Recognition of FapR by a Minibinder

The target was FapR, a transcription factor from Bacillota, possibly represented here by a single domain: MVRIAREKRHALLSRRIEENPFINDEELAEEFSVSVATIRLDRMALGIPELRMRIKKRAEAAQAQQHRTDVMGDLIECNVGKDAISIMMATEDMVDAAHVVQSRYLYAQADSLTKAVLNLPVCIIAVANLKYKQPVTVGDRLVARAEVIRQRDQKYYVWVKIRKNAKEVFRAKFIVESLE

The starting design was a 66-residue minibinder: DEKELIKIVKKAGLKRLREQGKKVPSVDDWEVVIFPEKDGVKAVLLDDKSDYVLSFTNEDLEEAAQ

In silico complex, binder last:
Amino acid sequence: MVRIAREKRHALLSRRIEENPFINDEELAEEFSVSVATIRLDRMALGIPELRMRIKKRAEAAQAQQHRTDVMGDLIECNVGKDAISIMMATEDMVDAAHVVQSRYLYAQADSLTKAVLNLPVCIIAVANLKYKQPVTVGDRLVARAEVIRQRDQKYYVWVKIRKNAKEVFRAKFIVESLE
Amino acid sequence: DEKELIKIVKKAGLKRLREQGKKVPSVDDWEVVIFPEKDGVKAVLLDDKSDYVLSFTNEDLEEAAQ
Repeated sequence: MVRIAREKRHALLSRRIEENPFINDEELAEEFSVSVATIRLDRMALGIPELRMRIKKRAEAAQAQQHRTDVMGDLIECNVGKDAISIMMATEDMVDAAHVVQSRYLYAQADSLTKAVLNLPVCIIAVANLKYKQPVTVGDRLVARAEVIRQRDQKYYVWVKIRKNAKEVFRAKFIVESLE
Repeated sequence: DEKELIKIVKKAGLKRLREQGKKVPSVDDWEVVIFPEKDGVKAVLLDDKSDYVLSFTNEDLEEAAQ
């Protein structure tokens, strides 16, 4: 058995964990022919968290990416648990016979942004209090901001405002329940 | 008034963007969307191709207003 220099072992260890983020210290110790304690010290020196934390961080990142994909328009800022901002362009497919953007698209922008800012694995909108303040037409650029106002147990209070230039066109107040 | 706030936010925004190393020659023609906060604003500065989210305290706005 050939002992690998610490510096070279650290490089190989980092690469191995990058290849398989779910590999535990016991498996690494076996692969590198060192003690579990040595692997733990190596991870600490490298700033690599323990397996439970690595799994948690990857699950949170994958979930955040899914919510980003589901956002109506473009998600341009997301501070999970605090606030998020998205931009949606009003297009021809969104309007009715009166050439006004249908209410469901404003709701969808607000709803999808709320889910992104909360980043919860399973949730439902328990209460939605909505105001449609101004008509929206094709070509309007809609900037939405969702703010997490409060959390009380499994309930999250989220306010969403959608603006066209200087005018607020839509406002939602959501009570969202986490099911987990 | 709101027109004055937009001018102040544009002035503060251009300064902030240049401090961040952005090469922005002017924001005069940009759209500005302002969300009020307790101690300032959160603003989105937009042109056809760029969007920037910036936060300003009341102190930041006062400094920009001179």

All structures and binding effects described here were computed, not measured, and may be mistaken.

The binder laid three strands against a largely β-stranded face of the target. Its Val33, Phe35, Val44 and Val53 covered a hydrophobic patch around target Ile76, Ile85 and Val143. Nearby, binder Glu2, Glu31 and Glu37 paired with target Arg163, Arg141 and Arg145, respectively, and binder Lys42 with target Glu77 and Asp83. Each step applied one or more swaps to the best design so far, the incumbent.

1. In simulations of the complex, the Glu2Asp/Glu31Leu/Ile34Met variant was predicted to bind less favorably than the starting design. The shorter Asp2, in the first helix, lost the salt bridge to target Arg163. On the first strand, Leu31 still touched target Asn165 but gave up the hydrogen bond to its backbone and the salt bridge to Arg141, while Met34 kept a backbone hydrogen bond to Arg163. The lost polar contacts were the likely cost.

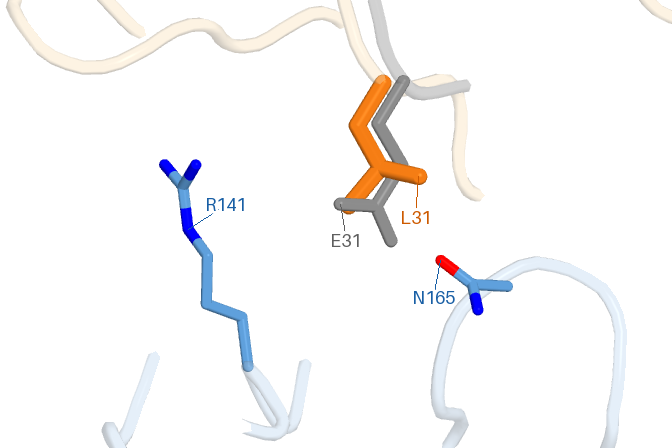
Glu31Leu beside target Arg141 and Asn165, with the old side chain gray, the new one orange and target residues blue. Dashes in these pictures mark polar contacts in a single prediction; the text counts only contacts that most of the models share.

2. According to the prediction, Asp47Asn made the binder better at holding the target. This second-strand residue kept its backbone hydrogen bond to target Arg141, and binder Asp48 and Ser50 now bonded to that arginine too, although Val44 lost its hydrophobic contacts. Removing a charge may have let the adjoining loop settle differently. The variant became the incumbent.

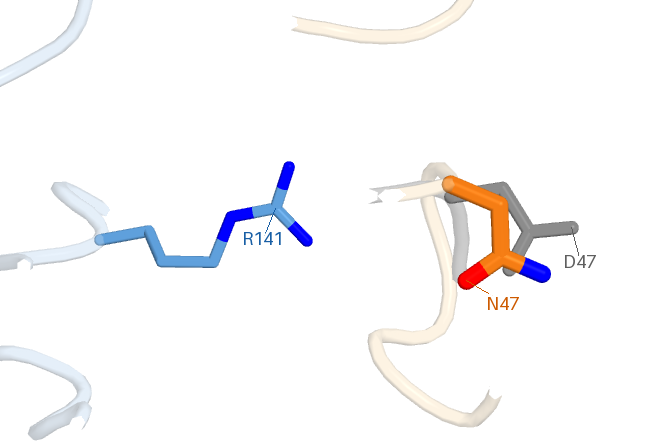
Asp47Asn beside target Arg141.

3. Against the incumbent, Lys42Ala likely lost on binding by a wide margin, and no reliable complex emerged. From the second strand, the lysine had bridged target Glu77 and Asp83 while lying against Arg145. Alanine offered neither charge nor reach, which suggested that this lysine anchored the interface.

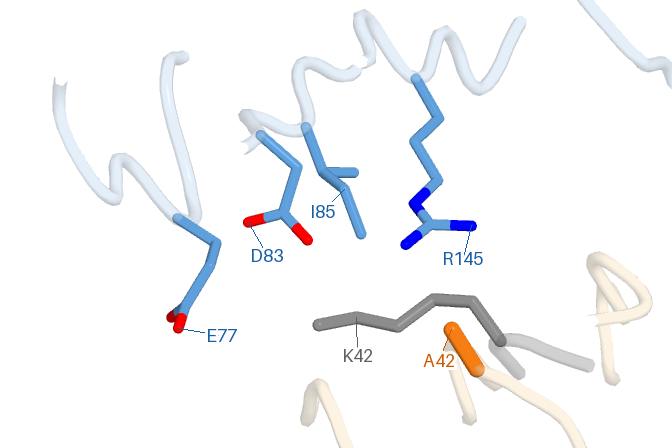
Lys42Ala among target Glu77, Asp83, Ile85 and Arg145.

4. The Ile34Asp/Phe35Gln/Asn47Tyr/Asp48Ile variant was computed to bind far less favorably and could not be placed with confidence. Phe35 had covered target Val143, Arg145, Lys161 and Arg163, a surface whose nonpolar stretches would suit a ring better than glutamine. The other swaps altered residues whose backbones had bonded to Arg163 or Arg141, so blame could not be assigned.

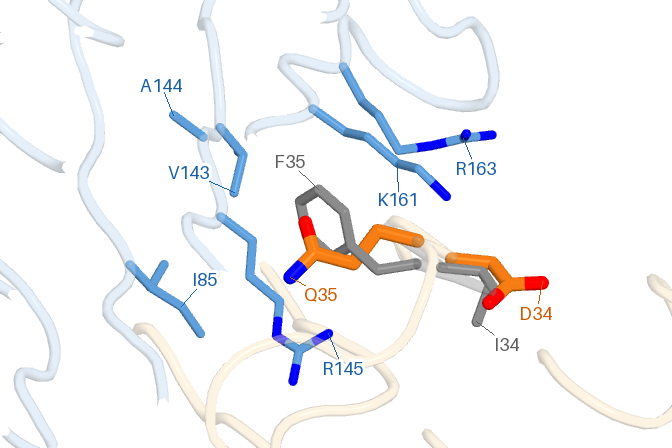
Phe35Gln/Ile34Asp, overlaid on the incumbent's pose, near target Val143, Arg145, Lys161 and Arg163.

5. Ser55Pro was predicted to make the binder much worse at holding the target, leaving its placement uncertain. The serine, on the third strand, had hydrogen-bonded to target Glu77. Proline lacks both the hydroxyl and a backbone amide hydrogen, so it may have disrupted the strand as well as that bond.

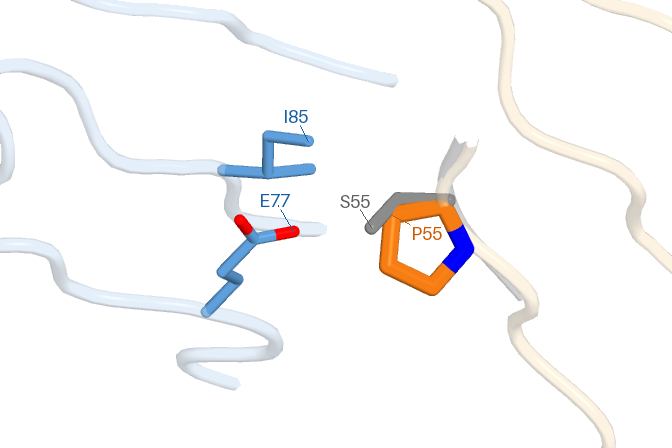
Ser55Pro, overlaid on the incumbent's pose, near target Glu77 and Ile85.

6. Lys42His likely lost to the incumbent on binding. Histidine still rested against target Arg145 but formed no salt bridge with Glu77 or Asp83. The penalty was milder than with alanine, implying that bulk helped here but could not replace a long, positively charged side chain.

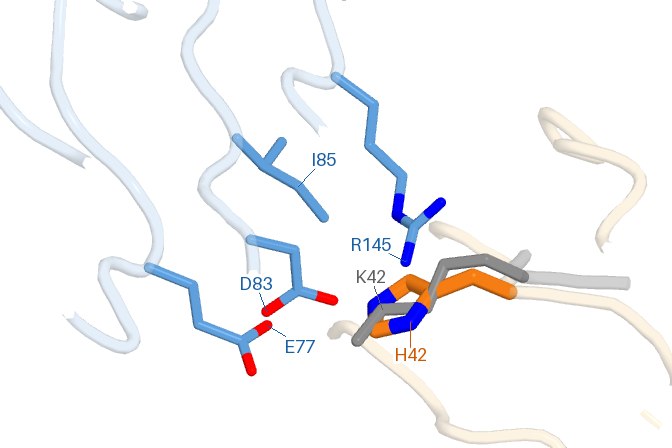
Lys42His among target Glu77, Asp83, Ile85 and Arg145.

7. In the modelled complex, the Glu31Asp/Val33Ile/Glu37Asp variant bound much less favorably than the incumbent. The shortened first-strand acids kept their salt bridges to target Arg141 and Arg145, but Asp31 no longer reached Asn165. Ile33 stayed against Arg163 while trading Val143 for Asn165. These modest shifts did not readily explain so large a decline.

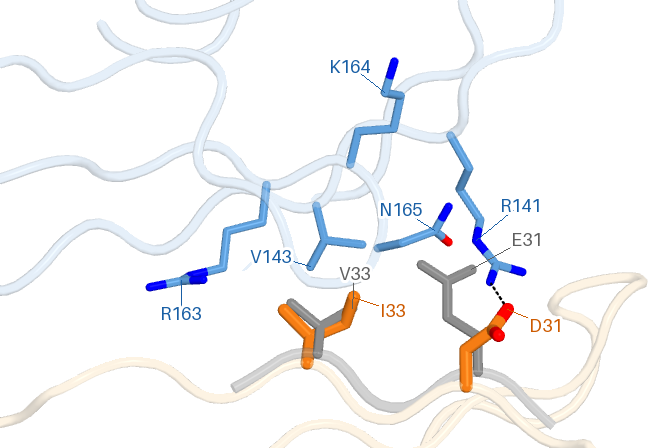
Val33Ile/Glu31Asp near target Arg141, Val143, Arg163 and Asn165.

8. By prediction, Leu46Tyr left the binder far worse at holding the target. The tyrosine kept this second-strand position's contacts with target Ile87, Arg141 and Val143 and added a hydrogen bond to Asn165. However, binder Glu31 lost its bonds to Arg141 and Asn165, and Lys42 its bridge to Asp83. The larger ring apparently gained its contact at the expense of established ones.

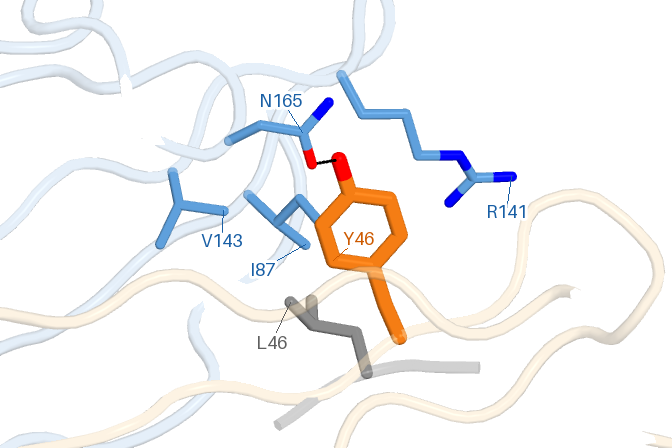
Leu46Tyr among target Ile87, Arg141, Val143 and Asn165.

9. Against the incumbent, Glu31Arg/Val32Leu/Pro36Ile/Glu37Arg likely lost heavily on binding, with no dependable docking. Val32 and Pro36 had only grazed the target, whereas the glutamates had paired with its Arg141 and Arg145. Reversing both charges plausibly turned attraction into repulsion.

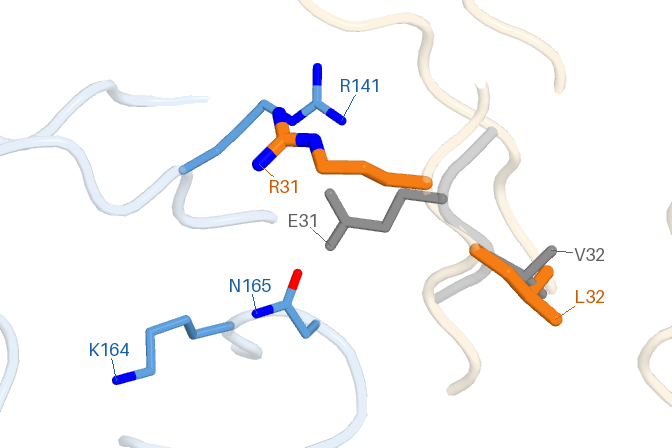
Glu31Arg/Val32Leu, overlaid on the incumbent's pose, near target Arg141, Lys164 and Asn165.

10. The Glu2Asp variant was expected from simulation to bind about as favorably as the incumbent and was not retained. In this background Glu2 merely brushed target Ala166, so shortening it cost little directly. Elsewhere, binder Val44 gained hydrophobic contacts while Asn47, Asp48 and Ser50 lost hydrogen bonds to target Arg141, perhaps an even exchange.

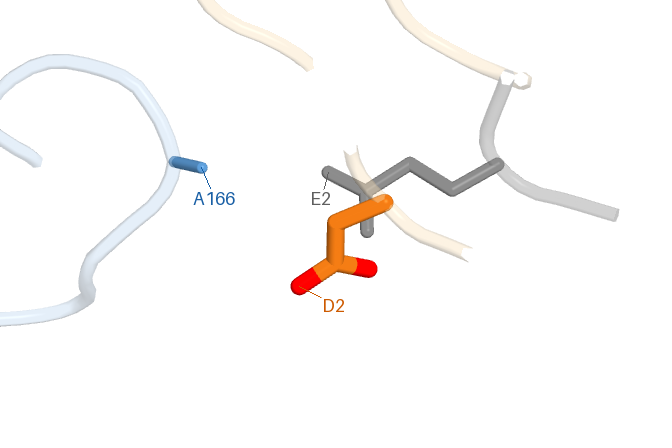
Glu2Asp near target Ala166.

11. According to the prediction, Val27Leu/Leu46Val/Asp51His improved the binder's hold on the target. Loop residue 27 made no lasting contact before or after. The smaller Val46 touched only target Arg141, while its strand neighbor Val44 regained Ile85 and Val143. On the third strand, His51 lay against target Ile76, where the incumbent's aspartate had made no stable contact. Better hydrophobic fit may have been responsible, though no swap was tested alone. All three were carried forward.

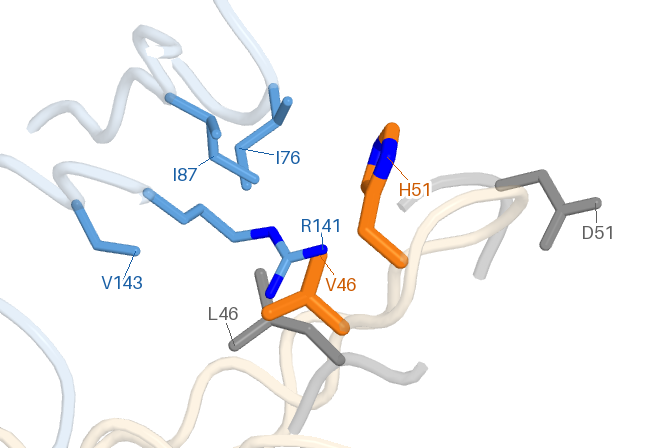
Leu46Val/Asp51His near target Ile76, Ile87, Arg141 and Val143.

12. Glu31Tyr/Glu37Tyr/Asp48Gln/Val53Tyr likely fell far behind the incumbent on binding and yielded no trustworthy complex. The set removed the acids paired with target Arg141 and Arg145. It also put a large ring where Val53 had fitted against target Ile76, Glu77 and Ile85. Lost charge pairing, crowding or both could have been the cause.

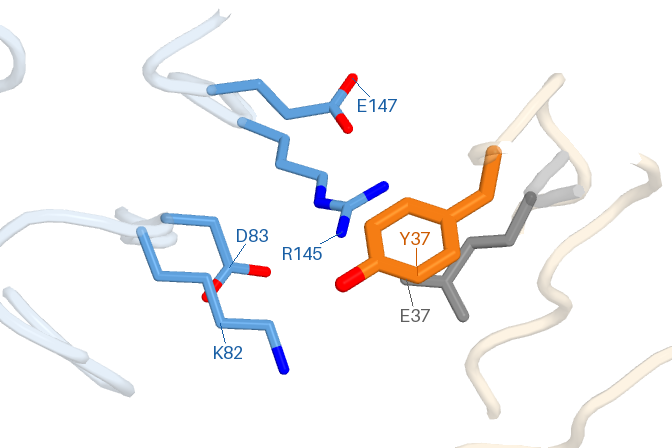
Glu37Tyr, overlaid on the incumbent's pose, near target Lys82, Asp83, Arg145 and Glu147.

13. In simulations, the Glu31Asp/Val33Ile/Pro36Trp/Glu37Asp variant was predicted to bind more favorably than the incumbent, and it took that design's place. The aspartates kept the bridges to target Arg141 and Arg145, although Asp31 lost Asn165 and Asp37 sat near the like-charged Glu147. Ile33 retained Val143 and Arg163, and binder Phe35 extended to Ala144. Where proline had only skimmed Arg145, Trp36 lay against Arg163, a pairing that suits an aromatic ring. The other three swaps had fared badly in step 7, but the background had also changed since then, so tryptophan could not take sole credit.

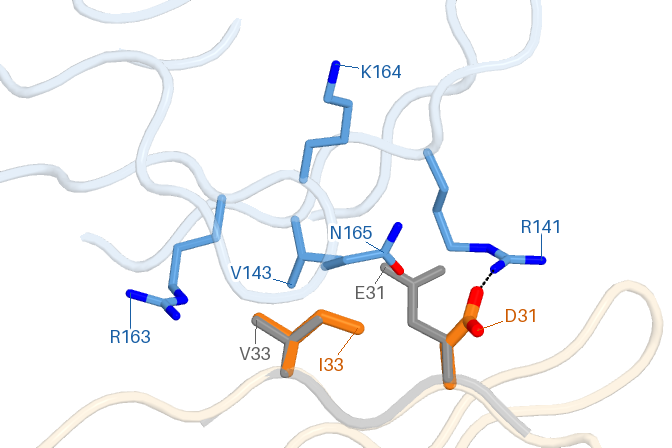
Val33Ile/Glu31Asp near target Arg141, Val143, Arg163 and Asn165.

14. Lys42Glu/Asn47Gln/Asp48Val/His51Tyr was predicted to weaken the binder's hold greatly, and no convincing arrangement was found. Glutamate at position 42 would face the acidic target Glu77 and Asp83, and Val48 could not keep the loop's salt bridge to Arg141. Asn47 had hardly reached Arg141, while His51 had touched Ile76. The result agreed with the earlier Lys42 swaps without isolating that position.

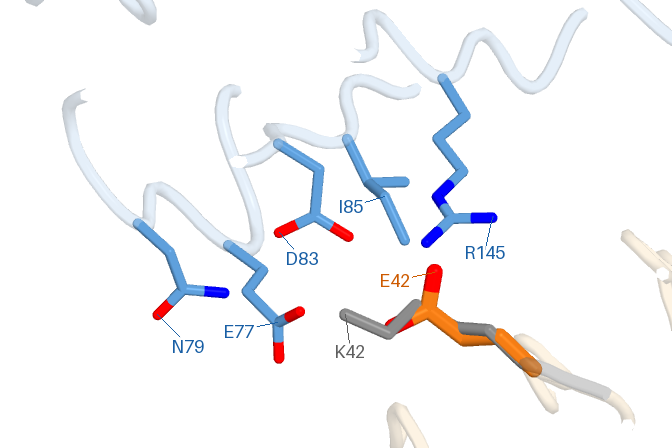
Lys42Glu, overlaid on the incumbent's pose, near target Glu77, Asp83 and Arg145.

15. Against the incumbent, Asp31Glu/Trp36Glu/Lys49Glu/His51Asp likely lost badly on binding, with the binder's position unresolved. Acids replaced the rings that had met target Arg163 and Ile76. Glu31 had paired with Arg141 in earlier designs, and Lys49 had no persistent target contact, so the lost rings or the added negative charge seemed likelier causes.

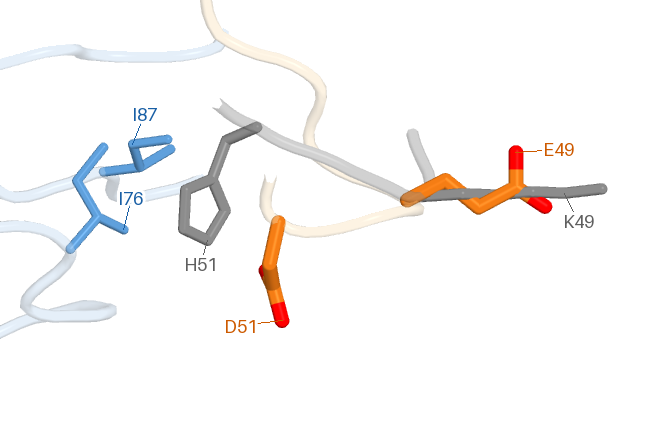
His51Asp/Lys49Glu, overlaid on the incumbent's pose, near target Ile76 and Ile87.

16. The Glu2Ile/Asp31His/Phe35Gly/Val44Ala variant was computed to bind far less favorably and gave no credible complex. It removed acids paired with target Arg163 and Arg141, deleted the central phenylalanine ring and trimmed the valine covering Ile85 and Val143. Both charge pairing and hydrophobic cover probably suffered.

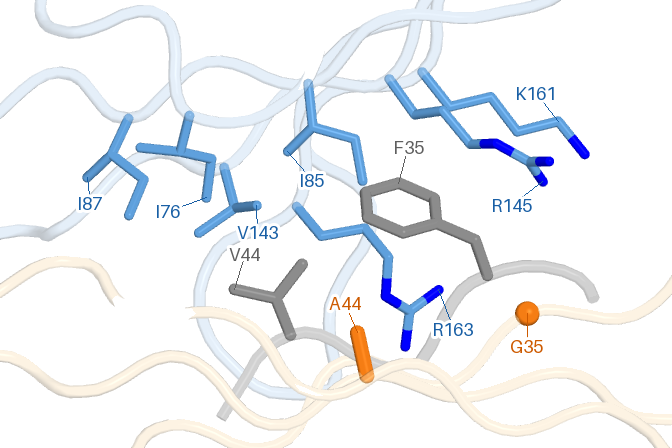
Phe35Gly/Val44Ala, overlaid on the incumbent's pose, near target Ile85, Val143, Arg145, Lys161 and Arg163.

The best design came from step 13 and carried Val27Leu/Glu31Asp/Val33Ile/Pro36Trp/Glu37Asp/Leu46Val/Asp47Asn/Asp51His. Its interface was modelled with confidence, and it was predicted to bind far better than the start.

Its sequence was: DEKELIKIVKKAGLKRLREQGKKVPSLDDWDVIIFWDKDGVKAVLVNDKSHYVLSFTNEDLEEAAQ

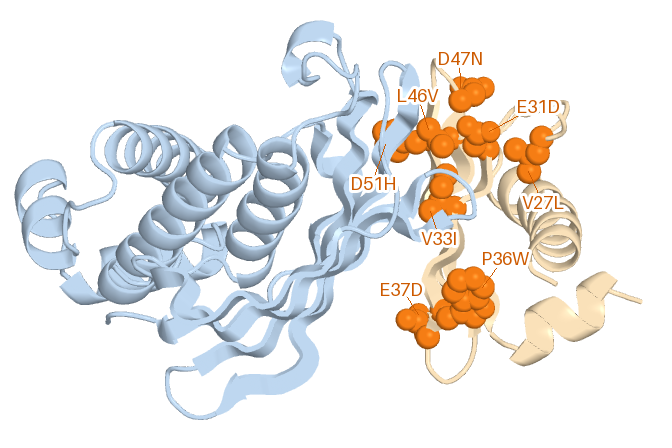
The final complex, with the target pale blue, the binder pale orange and side chains differing from the start as orange spheres.

For this target, the predictions favored a hydrophobic center bordered by matched charges. The clearest preference was for lysine at binder position 42, facing target Glu77 and Asp83. The best design also placed acids at 31 and 48 for target Arg141, at 37 for Arg145 and at 2 for Arg163. Its center had Phe35 and aliphatic residues at 33, 44 and 53 over target Ile76, Ile85 and Val143, flanked by Trp36 against Arg163 and His51 against Ile76. Most of these preferences rested on grouped swaps, whereas neutral asparagine at 47 was favored on its own. The predictions disfavored tyrosine at 46, proline at 55, and sets of swaps that stripped the central side chains or removed or reversed the paired charges.